A histidine, set in a loop beside several strands, was the landmark of this site on a ubiquitin-like domain-containing protein from Digenea. The structures and binding changes described here all came from a computational model judging predicted interfaces, not from measurement.

The target: MVSMVLREVYLVVRRKKTTIHLNAKESTTVGEVKQMIEGILKVPPADQLLLKHQTEMKNEKTLASYNLNAQTARAHMPATLGLCLRDKGEF

The starting minibinder, 87 residues long: MSLKELSQEFVKAFKEGNEEKADEYLERLYELIDNEDISEEEFKEIFEEAYKILKNSKVYKKKFRGLVRYYMEIYGVDKKSFPFLNQ

Predicted starting complex, target first:
Amino acid sequence: MVSMVLREVYLVVRRKKTTIHLNAKESTTVGEVKQMIEGILKVPPADQLLLKHQTEMKNEKTLASYNLNAQTARAHMPATLGLCLRDKGEF
Amino acid sequence: MSLKELSQEFVKAFKEGNEEKADEYLERLYELIDNEDISEEEFKEIFEEAYKILKNSKVYKKKFRGLVRYYMEIYGVDKKSFPFLNQ
């Protein structure tokens, strides 16, 4: 039986010289990921934009909805997300 | 496949009007940015040539600018490093 623990999603969030390694679940929302980032960078989620390549991720969507799951975002080969920070109303 | 080879295949697919292949190669370019250490100079050299071809397509000009934006955000590169985008 495949353990529920195998539903971990391993992310690398990159912005310039900053690299953040995060563990999440397939059911974790993008908004929740932004809260985890807030805990580290002290930037409110409203001032964060997460990119999965060309796609701007929406707060209410789960990681799984962006094909981020235990098979695509593994501990030894995590998925990369780009992080943009709002500057004067713009990302 | 190397950054240069992927860029060439992306441009080739665009020229052929093969949107499916062009989008596939574009996705592979993003994956390469994620997983490889790409110098600013290498990125500029390869993609300046590609942009000369892509800039006359509204759809692919936008897609290409998205790729450059992603590279800049991941690597912390100032957009001043890509003056060819203003042409």
């Amino acid at each position: 039986m495949v353990s529920m623990v195998l539903r971990e999603v391993y992310l690398v969030v990159r912005r310039k010289k900053t690299t953040i390694h995060l563990n999440a679940k397939e059911s974790t929302t993008v908004g929740e990921v932004k809260q985890m980032i807030e805990g580290i960078l002290k930037v409110p989620p409203a001032d964060q934009l997460l990119l999965k390549h060309q796609t701007e991720m929406k707060n209410e969507k789960t990681l799984a909805s962006y094909n981020l799951n235990a098979q695509t975002a593994r501990a030894h080969m995590p998925a990369t997300l780009g992080l943009c920070l709002r500057d004067k109303g713009e990302f | 496949m190397s950054l240069k080879e992927l860029s060439q295949e992306f441009v080739k697919a665009f020229k052929e009007g093969n949107e499916e292949k062009a989008d596939e190669y574009l996705e592979r370019l993003y994956e390469l940015i994620d997983n490889e250490d790409i110098s600013e100079e290498e990125f500029k050299e390869i993609f300046e040539e590609a942009y000369k071809i892509l800039k006359n397509s509204k759809v692919y000009k936008k897609k290409f600018r998205g790729l450059v934006r992603y590279y800049m955000e991941i690597y912390g590169v100032d957009k001043k490093s890509f003056p060819f985008l203003n042409q």

The binder faced the target with its second and fourth helices, and its Glu27, Tyr30, Asp34 and Tyr70 all met that histidine, His53. Each round mutated the parent, meaning the best design so far, and was judged against it.

With Y70A in the first round, the predicted association deteriorated sharply. Tyr70, on helix 4, had rested against the target's Leu51 and His53. A methyl group presumably could not fill the ring's place, and the model found no convincing complex.

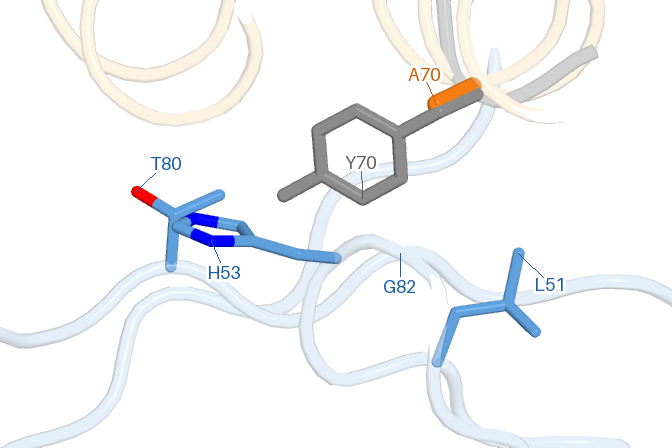
Y70A overlaid on the parent's pose near the target's Leu51 and His53, with the old side chain gray, the new one orange and target residues blue. These views use one predicted model apiece and draw its polar contacts as dashes; the discussion ignores those that don't recur across predictions.

Round two, D34L, was computed to be far worse than the parent. Asp34, on helix 2, had hydrogen-bonded to the target's His53 and lain against Thr80. Leucine's side chain cannot make that bond, which may be why no reliable pose emerged.

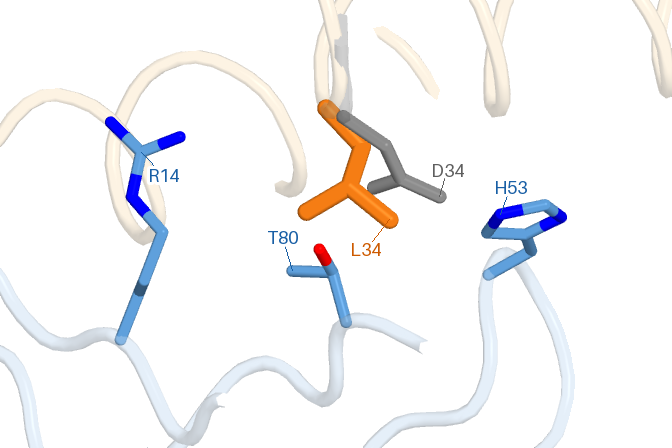
D34L overlaid on the parent's pose, with the target's Arg14, His53 and Thr80.

In round three, Y30H, Y70T and I74L together appeared to compromise modelled binding severely. Tyr30 had covered the target's His53 and Gln54, and Ile74 had leaned on Arg14. Both tyrosines flanking the histidine shrank at once and the docking became uncertain, though no single mutation could be blamed.

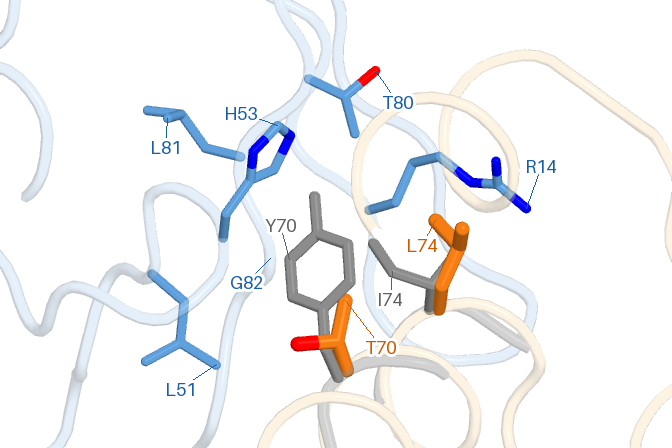
I74L and Y70T overlaid on the parent's pose, near the target's Arg14, Leu51 and His53.

E31V, in round four, was predicted to reduce affinity. This helix 2 position only grazed the target's His53 before and after, so the contacts did not explain the loss. Valine's poor fit to helices is one possibility.

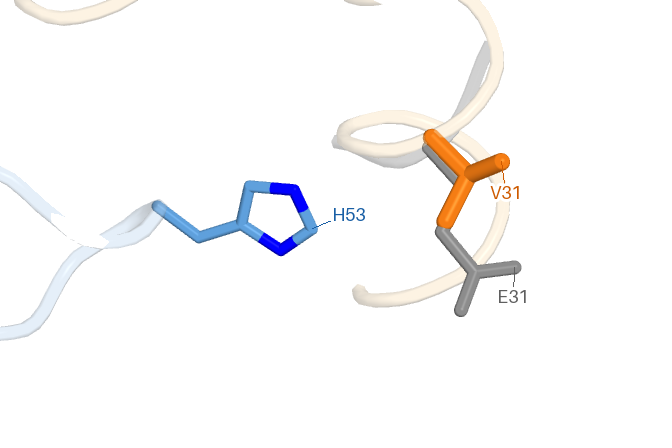
E31V beside the target's His53.

The computed verdict on round five, Y70R, was strongly destabilizing for binding. Arginine is long, but a flexible, charged chain was probably a poor substitute for a ring against the target's Leu51 and His53. The binder could not be placed with confidence.

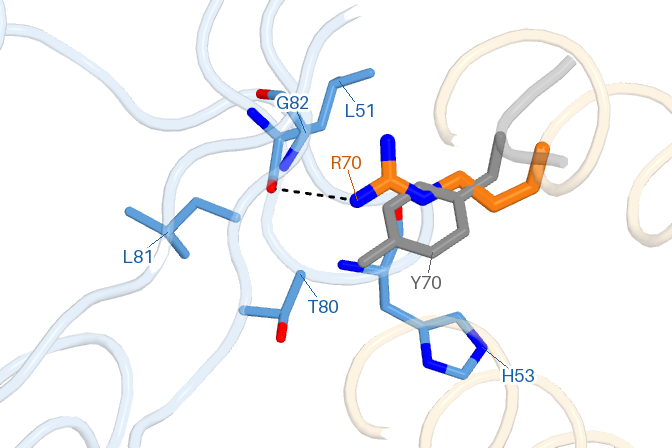
Y70R near the target's Leu51, His53 and Thr80.

With R69Y in round six, the modelled association weakened greatly. Arg69, on helix 4, had formed a salt bridge with the target's Glu56. Tyrosine has no positive charge to offer that carboxylate, and no dependable pose remained.

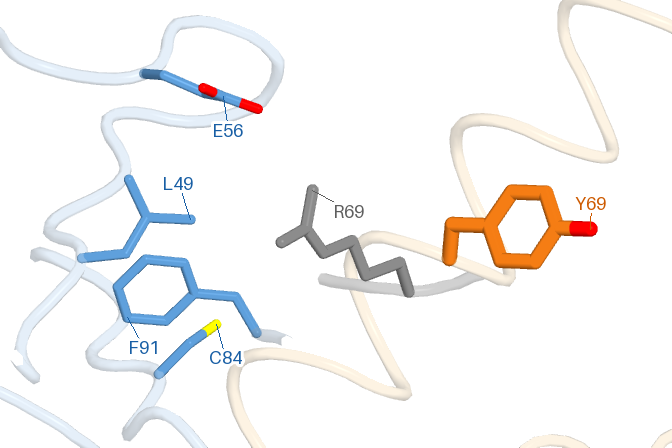
R69Y with the target's Leu49, Glu56 and Cys84.

Y70F, in round seven, fell far below the parent in the prediction. Phenylalanine kept the ring that had met the target's Leu51 and His53, yet the docking was unresolved. That implicated the hydroxyl, although no hydrogen bond to the target had been seen for it.

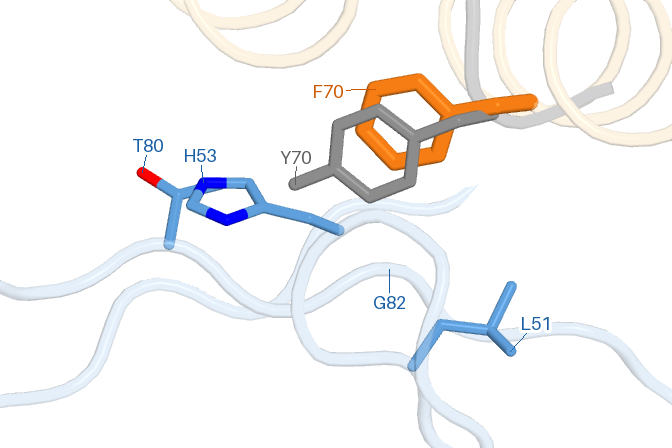
Y70F near the target's Leu51, His53 and Thr80.

Round eight combined Y30K, E73A and I74L, and appeared to damage predicted binding badly. Glu73, on helix 4, had paired with the target's Arg15, touched Cys84 and made a main-chain hydrogen bond to Lys16. Its carboxylate went along with the Tyr30 ring, so the lack of a credible complex could not be traced to one change.

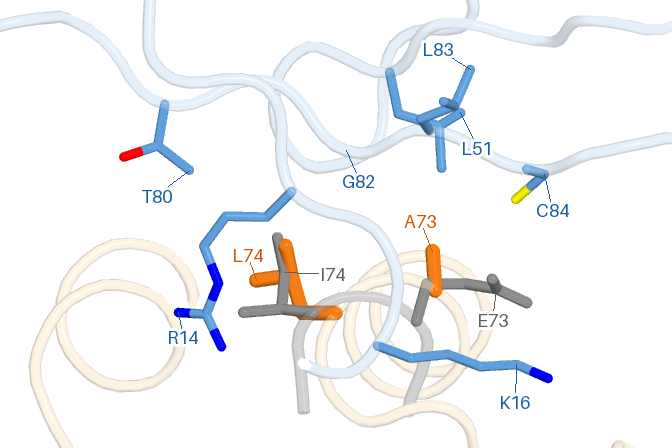
E73A and I74L near the target's Arg14, Lys16 and Cys84.

S39G, G66A and I74L, in round nine, were predicted to enhance affinity. The binder's loop position 39 had no lasting target contact either way, Ala66 newly brushed the target's Gln54, and Leu74 lay against Arg14 as isoleucine had. Alanine and leucine both suit a helix better than the residues they replaced, so helix 4 may have been steadied, but the contributions could not be separated. All three were carried into the new parent.

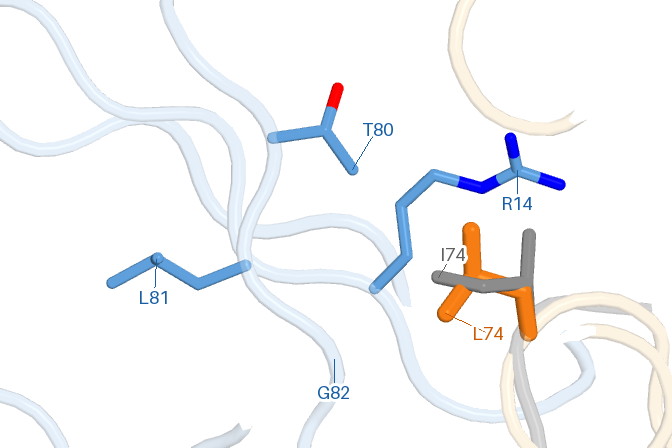
I74L with the target's Arg14, Thr80 and Gly82.

Round ten's R69L was computed to be heavily destabilizing for binding, and gave no trustworthy pose. Like tyrosine, leucine could not form the salt bridge to the target's Glu56, which strengthened the case for a positive charge here.

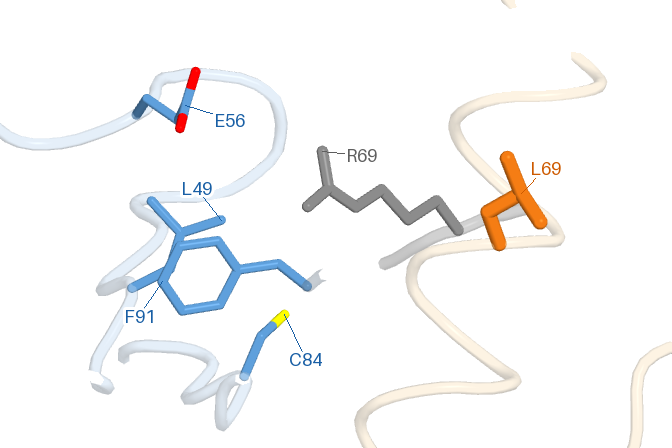
R69L with the target's Leu49, Glu56 and Cys84.

With Y30N in round eleven, the predicted association deteriorated drastically and the binder's placement became doubtful. Here Tyr30 was changed alone, and the small amide probably could not cover the target's His53 and Gln54 as the ring had.

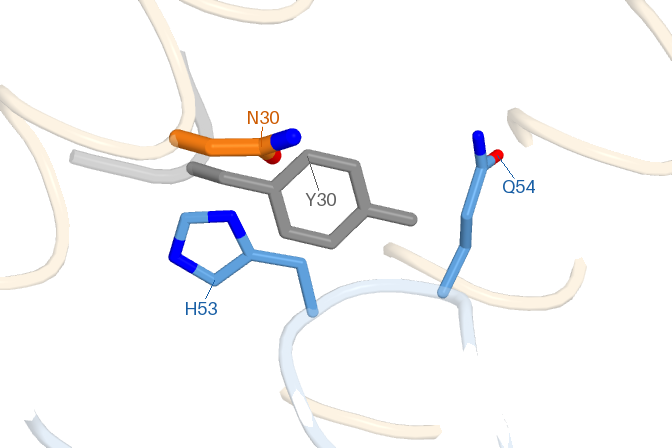
Y30N overlaid on the parent's pose, beside the target's His53 and Gln54.

E73V, in round twelve, was computed to be better than the parent. Valine gave up the salt bridge to the target's Arg15 but kept the main-chain bond to Lys16, and now nestled against Gly82 and Leu83 as well as Cys84. A backbone hydrogen bond to the target's Arg14 also appeared at the binder's Leu74, while one from Asp34 disappeared. Compact nonpolar packing on the strand apparently outweighed the charge pair, and this design became the parent.

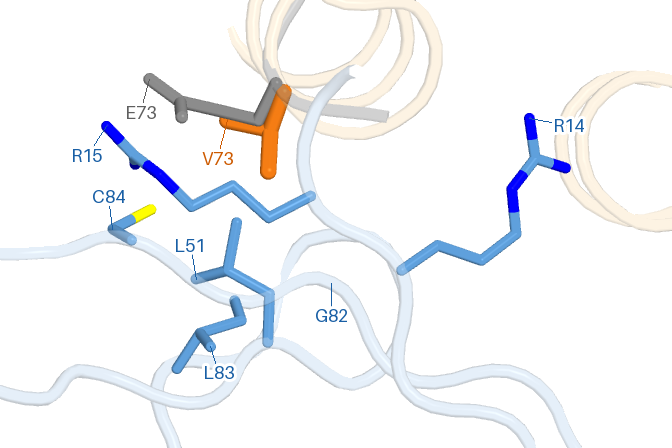
E73V with the target's Arg15, Gly82, Leu83 and Cys84.

Round thirteen tried Y70F on this parent, where it appeared to compromise modelled binding, though less severely than before. The ring still sat on the target's Leu51 and His53, and the binder's Asp34 gained packing against His53. The contacts again left the preference for tyrosine unexplained.

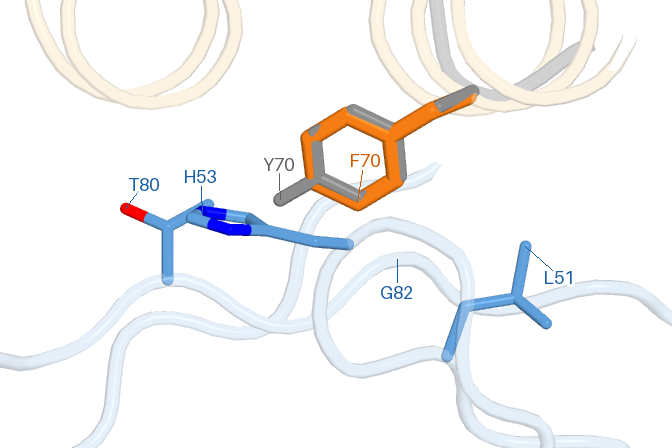
Y70F against the target's Leu51 and His53, with Thr80 and Gly82.

D34Y, in round fourteen, was predicted to reduce affinity steeply, and no clear docking was found. A bulky ring replaced the short carboxylate that had hydrogen-bonded to the target's His53, and its hydroxyl seemed to be no substitute.

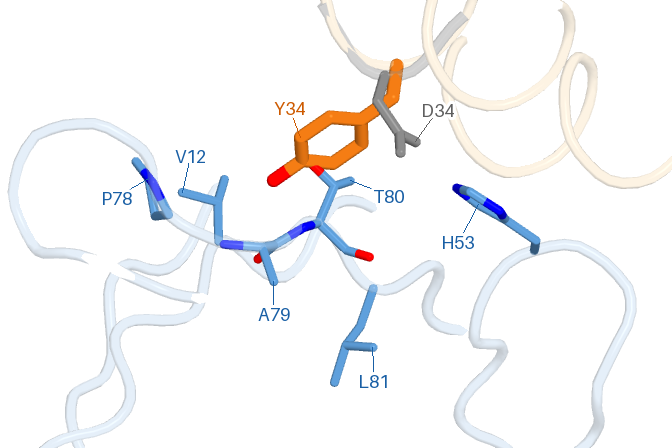
D34Y overlaid on the parent's pose, near the target's His53, Pro78 and Thr80.

The model judged D34F, in round fifteen, strongly destabilizing for binding, again without a settled pose. Leucine, tyrosine and phenylalanine had now all fared alike, suggesting that the spot by the target's His53 and Thr80 suited a small hydrogen-bonding group.

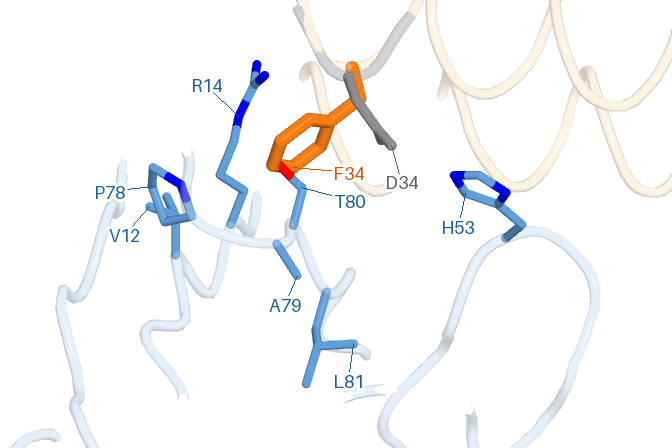
D34F overlaid on the parent's pose, near the target's Arg14, His53 and Thr80.

With E24Y, E31Q and D37E in round sixteen, the predicted association seemed to hold. Binder positions 24, on helix 2, and 37, in a loop, stayed out of regular contact, while Gln31 skimmed the target's His53 as glutamate had. In this combination, at least, position 31 could spare its charge. The parent was kept.

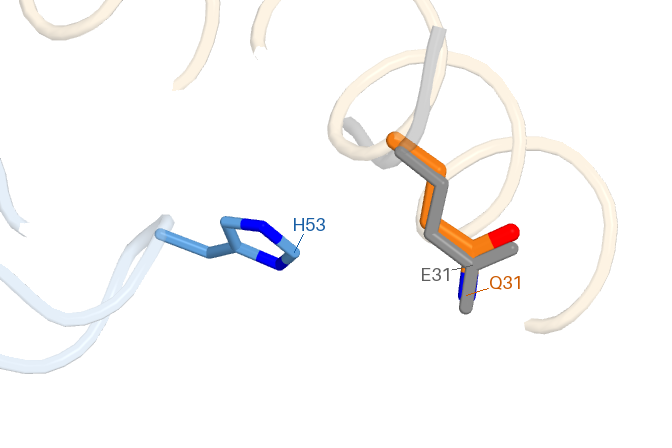
E31Q beside the target's His53.

Round seventeen, I33N, was computed to be far worse than the parent, with no convincing complex. Ile33 had made only glancing contact with the target's Arg14, seemingly too little to explain this. Perhaps its nonpolar side chain helped hold helix 2 in place within the binder.

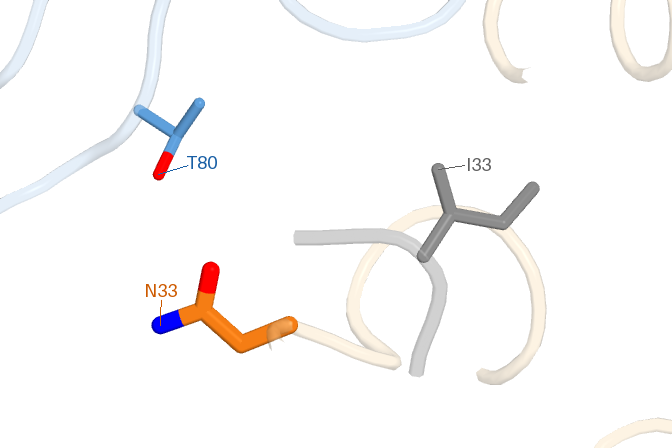
I33N overlaid on the parent's pose, near the target's Thr80.

V73A, in round eighteen, appeared to weaken predicted binding. Alanine kept the main-chain bond to the target's Lys16 but lost the packing on Gly82, Leu83 and Cys84. The binder's Leu74 also lost its backbone bond to Arg14, and closer packing of Ala66 on Gln54 did not compensate. Valine's advantage therefore seemed to lie in filling space, beyond simply removing a charge.

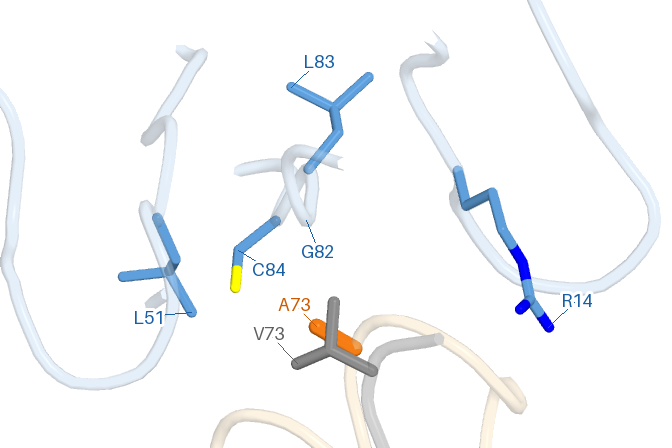
V73A with the target's Arg14, Gly82, Leu83 and Cys84.

The best design overall was the one from round twelve, carrying S39G, G66A, E73V and I74L. Its interface was modelled with confidence, and it was predicted to bind far better than the starting design.

Its sequence: MSLKELSQEFVKAFKEGNEEKADEYLERLYELIDNEDIGEEEFKEIFEEAYKILKNSKVYKKKFRALVRYYMVLYGVDKKSFPFLNQ

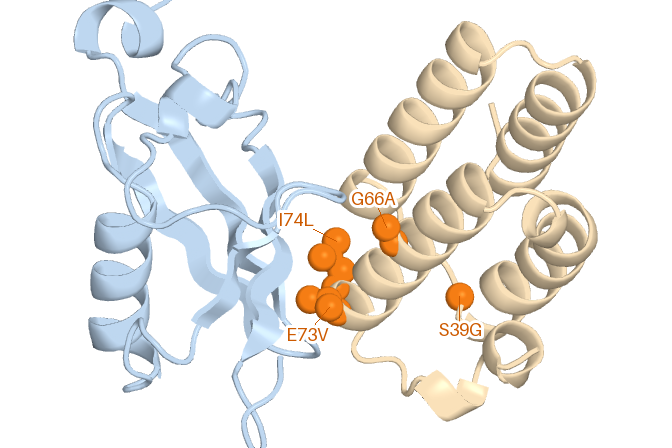
The whole final complex, with the target pale blue, the binder pale orange and side chains that differ from the start as orange spheres.

The predictions favored a binder that surrounded the target's His53 with tyrosines at positions 30 and 70 and hydrogen bonds from Asp34 and Glu27, though the latter was never varied. They favored arginine at 69 opposite the target's Glu56, and a compact, branched nonpolar residue at 73 on the strand from Gly82 to Cys84. Main-chain bonds from binder positions 73 and 74 to the target's Lys16 and Arg14 completed the interface, with Leu74 lying against Arg14. The changes they disfavored were replacing either tyrosine, even with phenylalanine at 70, putting leucine or an aromatic ring at 34, removing the charge at 69 and trimming 73 to alanine. Valine at 31 and asparagine at 33 were also best avoided, although both positions lay at the fringe of the interface.